The target is a bacterial spore germination immunoglobulin-like domain-containing protein from Propionibacteriales.

Target sequence: MARIDYAFVADFAKVEPSGTLTVVGASWTFVTATEFPSAHRMAVAGRVRAALSEGAVELLIAVQGPNDSFRIEGGATLVSTDAAAPYGPDNAVGYLFALELTVPLLEEGLYEIFVDLPEHDEHRRLAFEARLPPA

Starting minibinder sequence: HKFKLKVKIKVNVNFKDSKNKGAILFIQFLKKLIKQLKEADDEEAEELIEILEKLFKSFGKQLKESDVDDDVKEDFEDVEEEFAEAVAER

Everything said here about structures and binding comes from computational predictions, and none of it has been measured.

## Proline 3 and glycine 7

True or false: changing F to P at position 3 and V to G at position 7 makes the binder hold its target less tightly. False; it is predicted to bind more tightly.

Both positions lie in the binder's opening loop. F3 rests against target V15, L78 and L96, while proline keeps only L78. Glycine gives up valine's faint touch on target G75, and binder K6 gains a backbone hydrogen bond to that residue. The loop may settle better with a rigid proline and a flexible glycine, though neither can be credited alone. This variant becomes the template, the best design so far, on which new mutations are made.

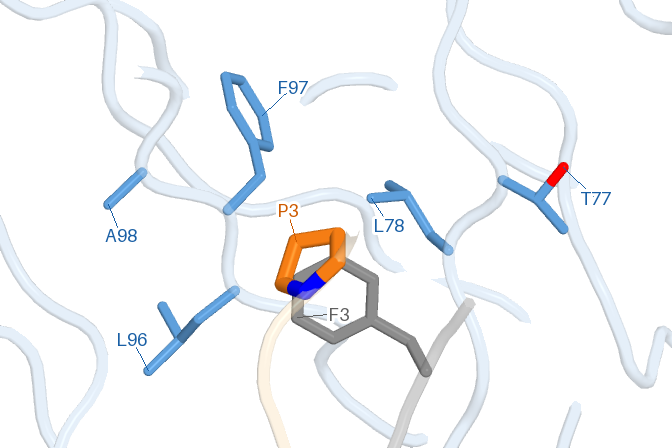
F to P at position 3 near target L78, L96 and F97, with the old binder overlaid on the new pose, the old side chain gray, the new one orange and target residues blue. The close-ups each come from a single predicted structure, whose polar contacts are dashed; the text goes by what most predictions agree on, which may be fewer bonds.

## Tyrosine 25

Does L to Y at position 25 loosen the binder's hold? Yes, the predicted hold is reduced.

From the binder's first helix, either side chain meets target P37 and L106. With tyrosine, neighboring binder F26 loses target P104, amid gains and losses elsewhere. The bulkier ring may fit this nonpolar patch less comfortably, but the contacts give no clear cause. The template keeps leucine.

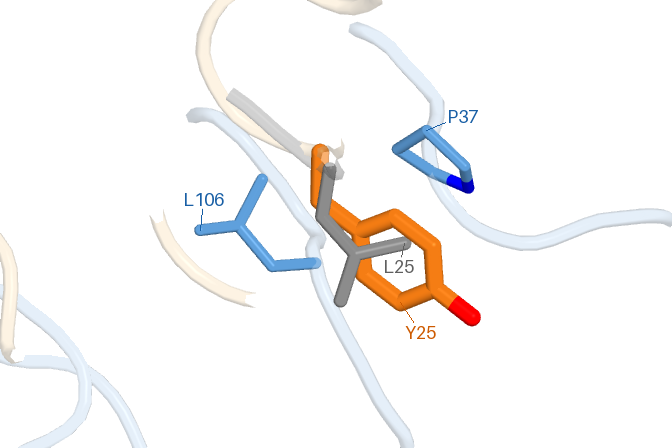
L to Y at position 25, beside target P37 and L106.

## Serine 14

Is binding increased, decreased or unchanged by N to S at position 14? It is predicted to decrease sharply.

Binder N14, just past the first strand, lies against target D68 and S69 and hydrogen bonds to the backbone of each. The serine variant cannot be placed reliably on the target. Its shorter side chain may fail to reach D68 and secure the end of the strand, so asparagine stays.

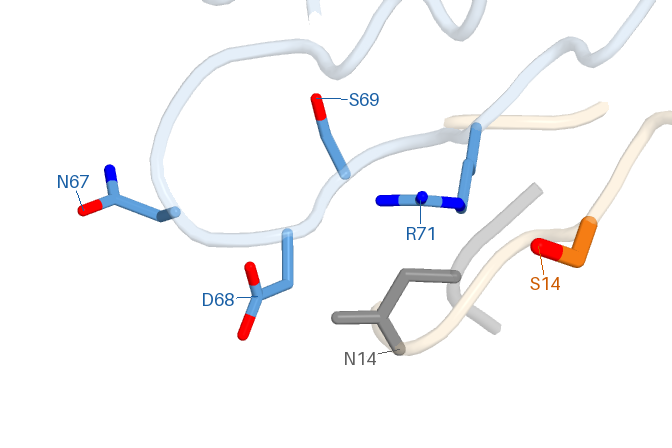
N to S at position 14, overlaid on the template's pose near target N67, D68 and S69.

## Aspartate 43

Is E to D at position 43 enhancing, neutral or detrimental for affinity? Neutral, according to the prediction.

This position in the binder's second helix makes no lasting target contact with either residue. Shortening the side chain while keeping its charge seems to matter little, and the template retains E43.

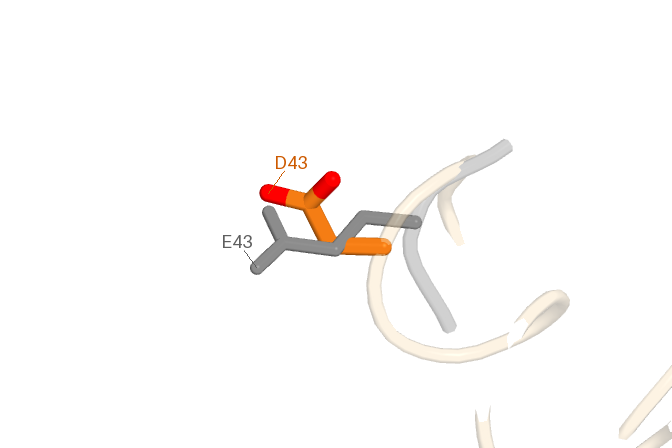
E to D at position 43, with no target residue close enough to show.

## Tyrosine 26 and histidine 32

What's the verdict on F to Y at position 26 with K to H at position 32? Unfavorable: predicted binding is much weaker.

In the template's first helix, F26 sits against target I72 and P104, while K32 forms a salt bridge with target E35 and leans on P37 and S38. The variant has no dependable bound structure. A hydroxyl in a greasy spot could hurt, as could replacing lysine with a shorter, mostly uncharged histidine. The effects cannot be separated, and both mutations are dropped.

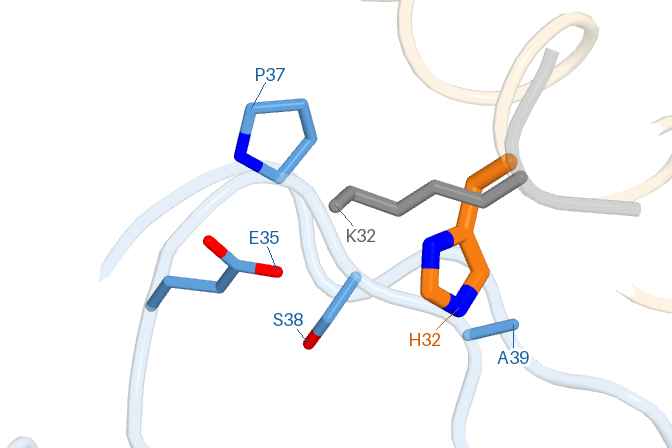
K to H at position 32, with target E35, P37 and S38.

## Isoleucine 5 and glutamate 28

True or false: L to I at position 5 with Q to E at position 28 binds less tightly than the template. False; modelled binding is roughly equal.

Binder L5 touches target G74 and G75, whereas isoleucine meets I61, G74 and L101. Binder position 28 rests on target P37 as either an amide or an acid. The new hydrophobic contacts bring the pair no net advantage, so neither is kept.

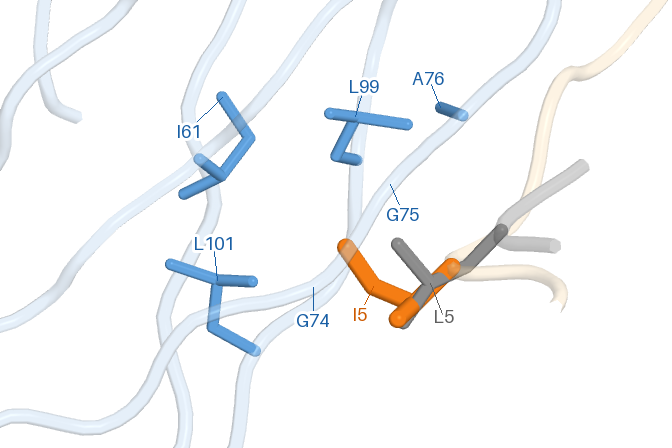
L to I at position 5, among target I61, G74, G75 and L101.

## Glutamate 12 and tryptophan 29

Do N to E at position 12 and F to W at position 29 weaken the binder's grip? No, the computed grip is about the same.

Binder position 12 pairs with target R71 through the backbone, a bond that survives the side-chain swap. In the first helix, tryptophan keeps phenylalanine's contacts with target A39 and P104 and adds V103 and L106. However, binder L25 loses target P37 and binder F26 loses P104, so the larger ring may gain at its neighbors' expense. The template stands.

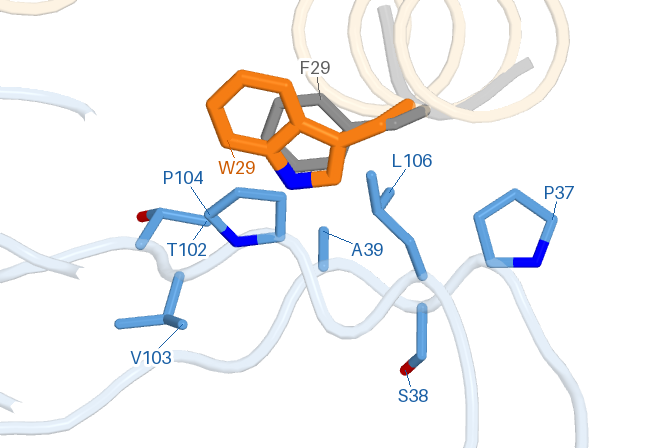
F to W at position 29, with target A39, V103, P104 and L106.

## Leucine 3 and methionine 36

Does binding rise, fall or hold steady with P to L at position 3 and Q to M at position 36? It is predicted to hold steady.

Leucine reaches beyond proline's partner, target L78, to A76, F97 and L99. Methionine, in the first helix, lies against target R41, where glutamine only grazes A39. Extra nonpolar contact at these sites apparently adds little, and neither mutation carries forward.

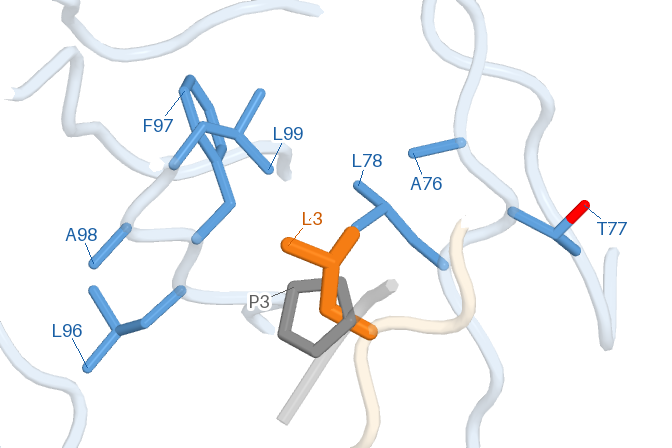
P to L at position 3, near target A76, L78, F97 and L99.

## Tryptophan 10

How does K to W at position 10 affect affinity: is it enhancing, neutral or detrimental? Strongly detrimental, in the prediction.

Binder K10 belongs to the first strand and shares a backbone hydrogen bond with target E73. Tryptophan could make that bond in principle, yet no trustworthy complex emerges. Its bulk or the lost positive charge near acidic E73 might upset the pairing. Lysine remains.

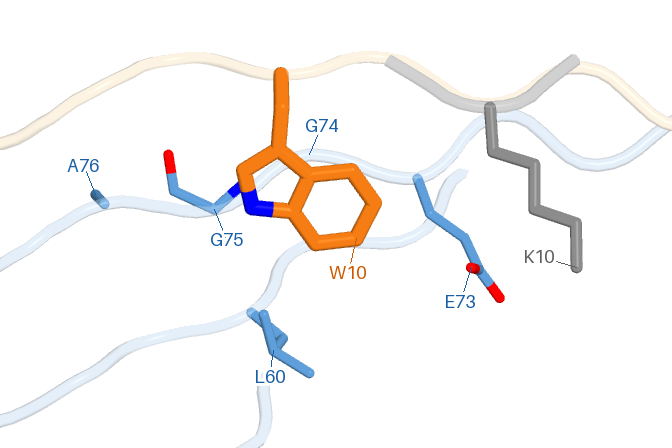
K to W at position 10, overlaid on the template's pose beside target L60, E73 and G74.

## Arginine 21 and asparagine 29

What's the binding verdict on K to R at position 21 with F to N at position 29? Unfavorable: binding is expected to be far weaker.

Binder K21 only brushes target E107, and arginine preserves its charge. Asparagine removes the binder ring that covers target A39 and P104. That looks the likelier cause, but the mutations come together and the variant's placement is uncertain. Both are discarded.

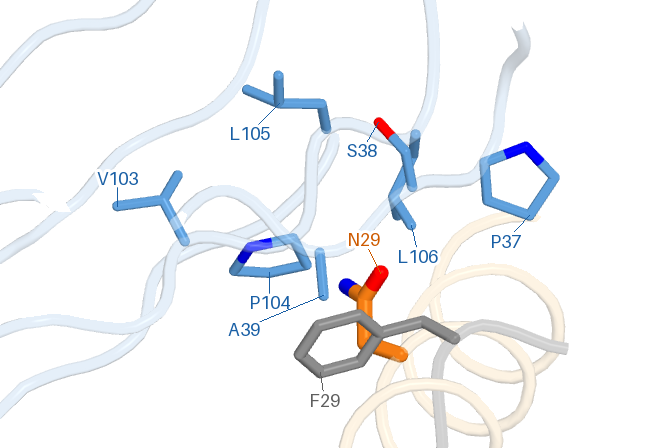
F to N at position 29, overlaid on the template's pose near target A39, V103 and P104.

## Tyrosine 29

Does F to Y at position 29 reduce affinity for the target? No, it raises predicted affinity by a large margin.

The ring still sits against target A39 and P104, and the new hydroxyl can account for an added hydrogen bond to the backbone of target T102. Binder V11 and L33 also pick up target I72 and T102, respectively, but those contacts appear in earlier variants that bring no gain. The likeliest explanation is that tyrosine adds a well-placed polar anchor while preserving the aromatic fit. This variant becomes the template.

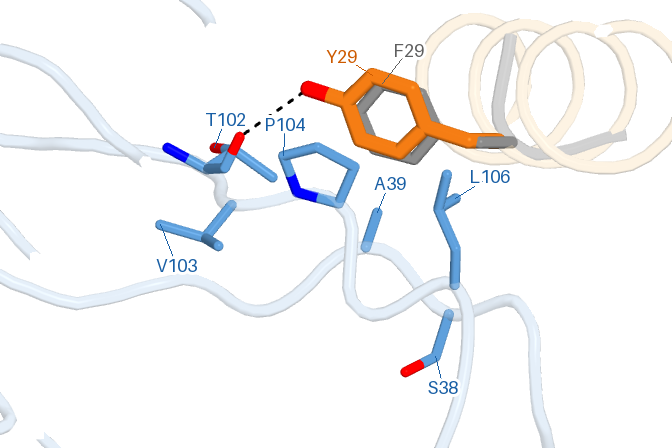
F to Y at position 29, beside target A39, T102 and P104.

## Valine 9

True or false: I to V at position 9 binds less tightly than the template. False; the two are predicted to bind about equally.

Just before the binder's first strand, either residue merely skims target I72 and E73. Trimming a carbon probably removes little from the interface. The template keeps I9.

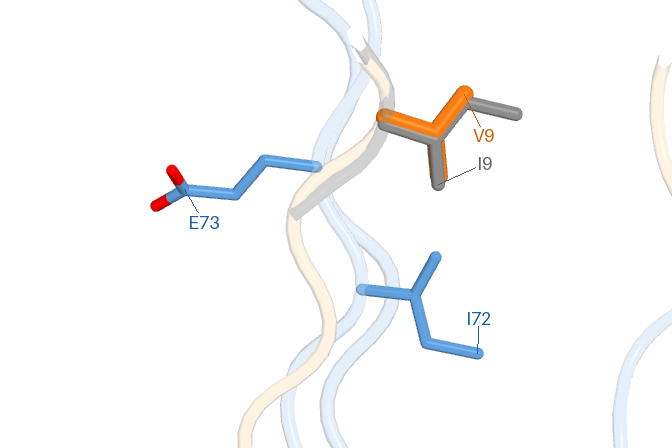
I to V at position 9, next to target I72 and E73.

## Aspartate 12 and arginine 29

Do N to D at position 12 and Y to R at position 29 reduce how well the binder holds on? Yes, the modelled hold is greatly reduced.

In the template, N12 pairs with the backbone of target R71, and Y29 engages target A39, T102 and P104. The variant gives no reliable arrangement to compare. Flexible, charged arginine is plausibly a poor substitute for a ring on this largely nonpolar surface, although this pair alone cannot assign blame. Neither is adopted.

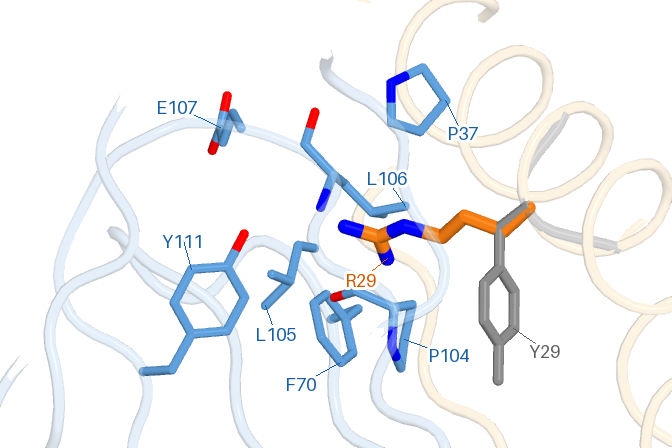
Y to R at position 29, overlaid on the template's pose with target P37, P104 and L106.

## Asparagine 13 and threonine 29

Is binding increased, decreased or unchanged by V to N at position 13 with Y to T at position 29? Greatly decreased, the prediction says.

Binder V13 lightly touches target S69 and F70, and asparagine is generally less suited to a strand. Threonine has a hydroxyl but is probably too short to replace tyrosine against target A39, T102 and P104. Either change could explain why no convincing complex appears, and the template stays as it is.

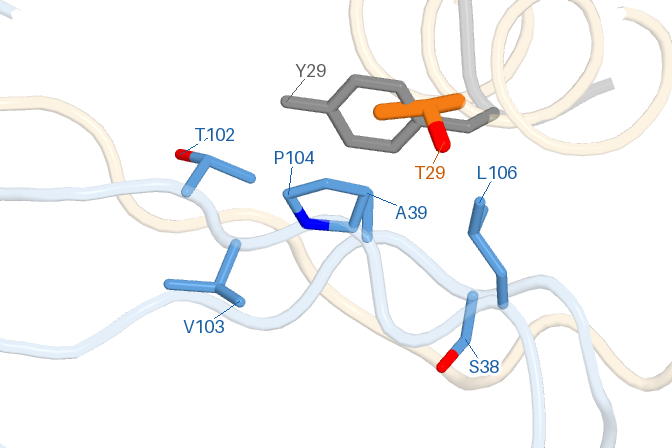
Y to T at position 29, overlaid on the template's pose near target A39, T102 and P104.

## Aspartate 12 and tyrosine 22

Are N to D at position 12 and G to Y at position 22 together enhancing, neutral or detrimental? Enhancing: predicted affinity rises.

Binder D12 retains the backbone bond to target R71, and its negative charge may suit that arginine. In the first helix, G22 has no consistent partner, whereas tyrosine lies against target S69 and E107 and hydrogen bonds to E107. Binder F26 also regains target P104, a contact lost when Y29 arrived. The new contacts suggest a role for Y22, but neither mutation is tested alone. Both enter the template.

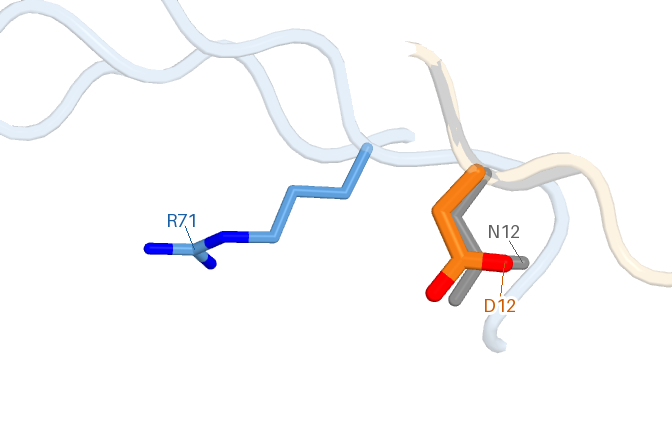
N to D at position 12, beside target R71.

## Asparagine 8

Does K to N at position 8 reduce the binder's affinity? No, it leaves computed affinity about where it is.

Both residues make only glancing contact with target E73 and G74 from the opening loop. Binder L5 picks up target L101 without evident benefit, and the mutation is not kept.

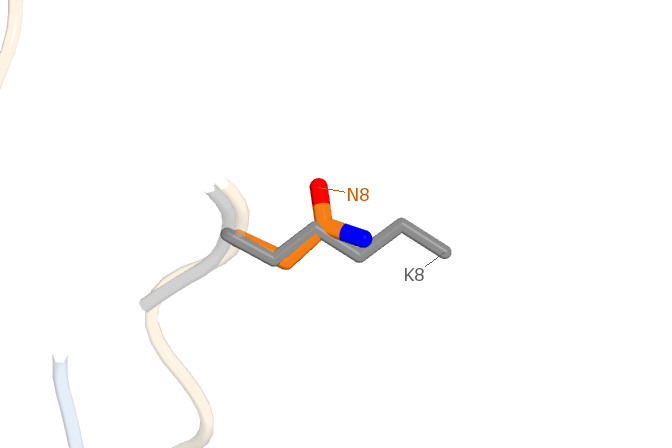
K to N at position 8, with no target residue near enough to draw.

## What this target wants

The best design carries P3, G7, D12, Y22 and Y29, and is predicted to bind far better than the starting binder.

Its sequence: HKPKLKGKIKVDVNFKDSKNKYAILFIQYLKKLIKQLKEADDEEAEELIEILEKLFKSFGKQLKESDVDDDVKEDFEDVEEEFAEAVAER

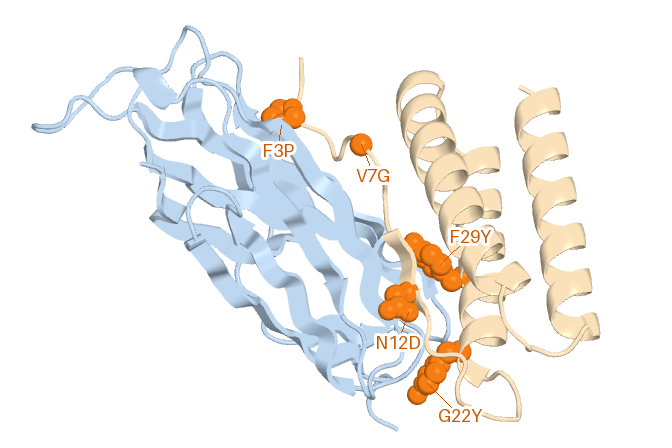
The final complex, with the target pale blue, the binder pale orange and the side chains that differ from the start as orange spheres.

The predictions favor a binder that pairs its backbone along the target's strand, with binder positions 6, 10, 12 and 14 meeting target G75, E73, R71 and S69. Side chains still matter here: position 12 accepts asparagine or an acid, but tryptophan at 10 and serine at 14 are very costly.

They also favor a helix with hydrophobic side chains over target P37, A39, I72, P104 and L106. The clearest preference is tyrosine at binder position 29, which combines ring packing with a hydrogen bond to target T102. Every variant without an aromatic ring there fares far worse, though each carries a second mutation. On the same helix, leucine is preferred to tyrosine at 25, F26 and K32 are best kept together, and Y22, introduced alongside D12, reaches target E107.

Extra bulk alone earns little in these predictions. Variants with more nonpolar contacts at binder positions 3, 5 or 29 only break even, while each improvement comes with a new hydrogen bond to the target.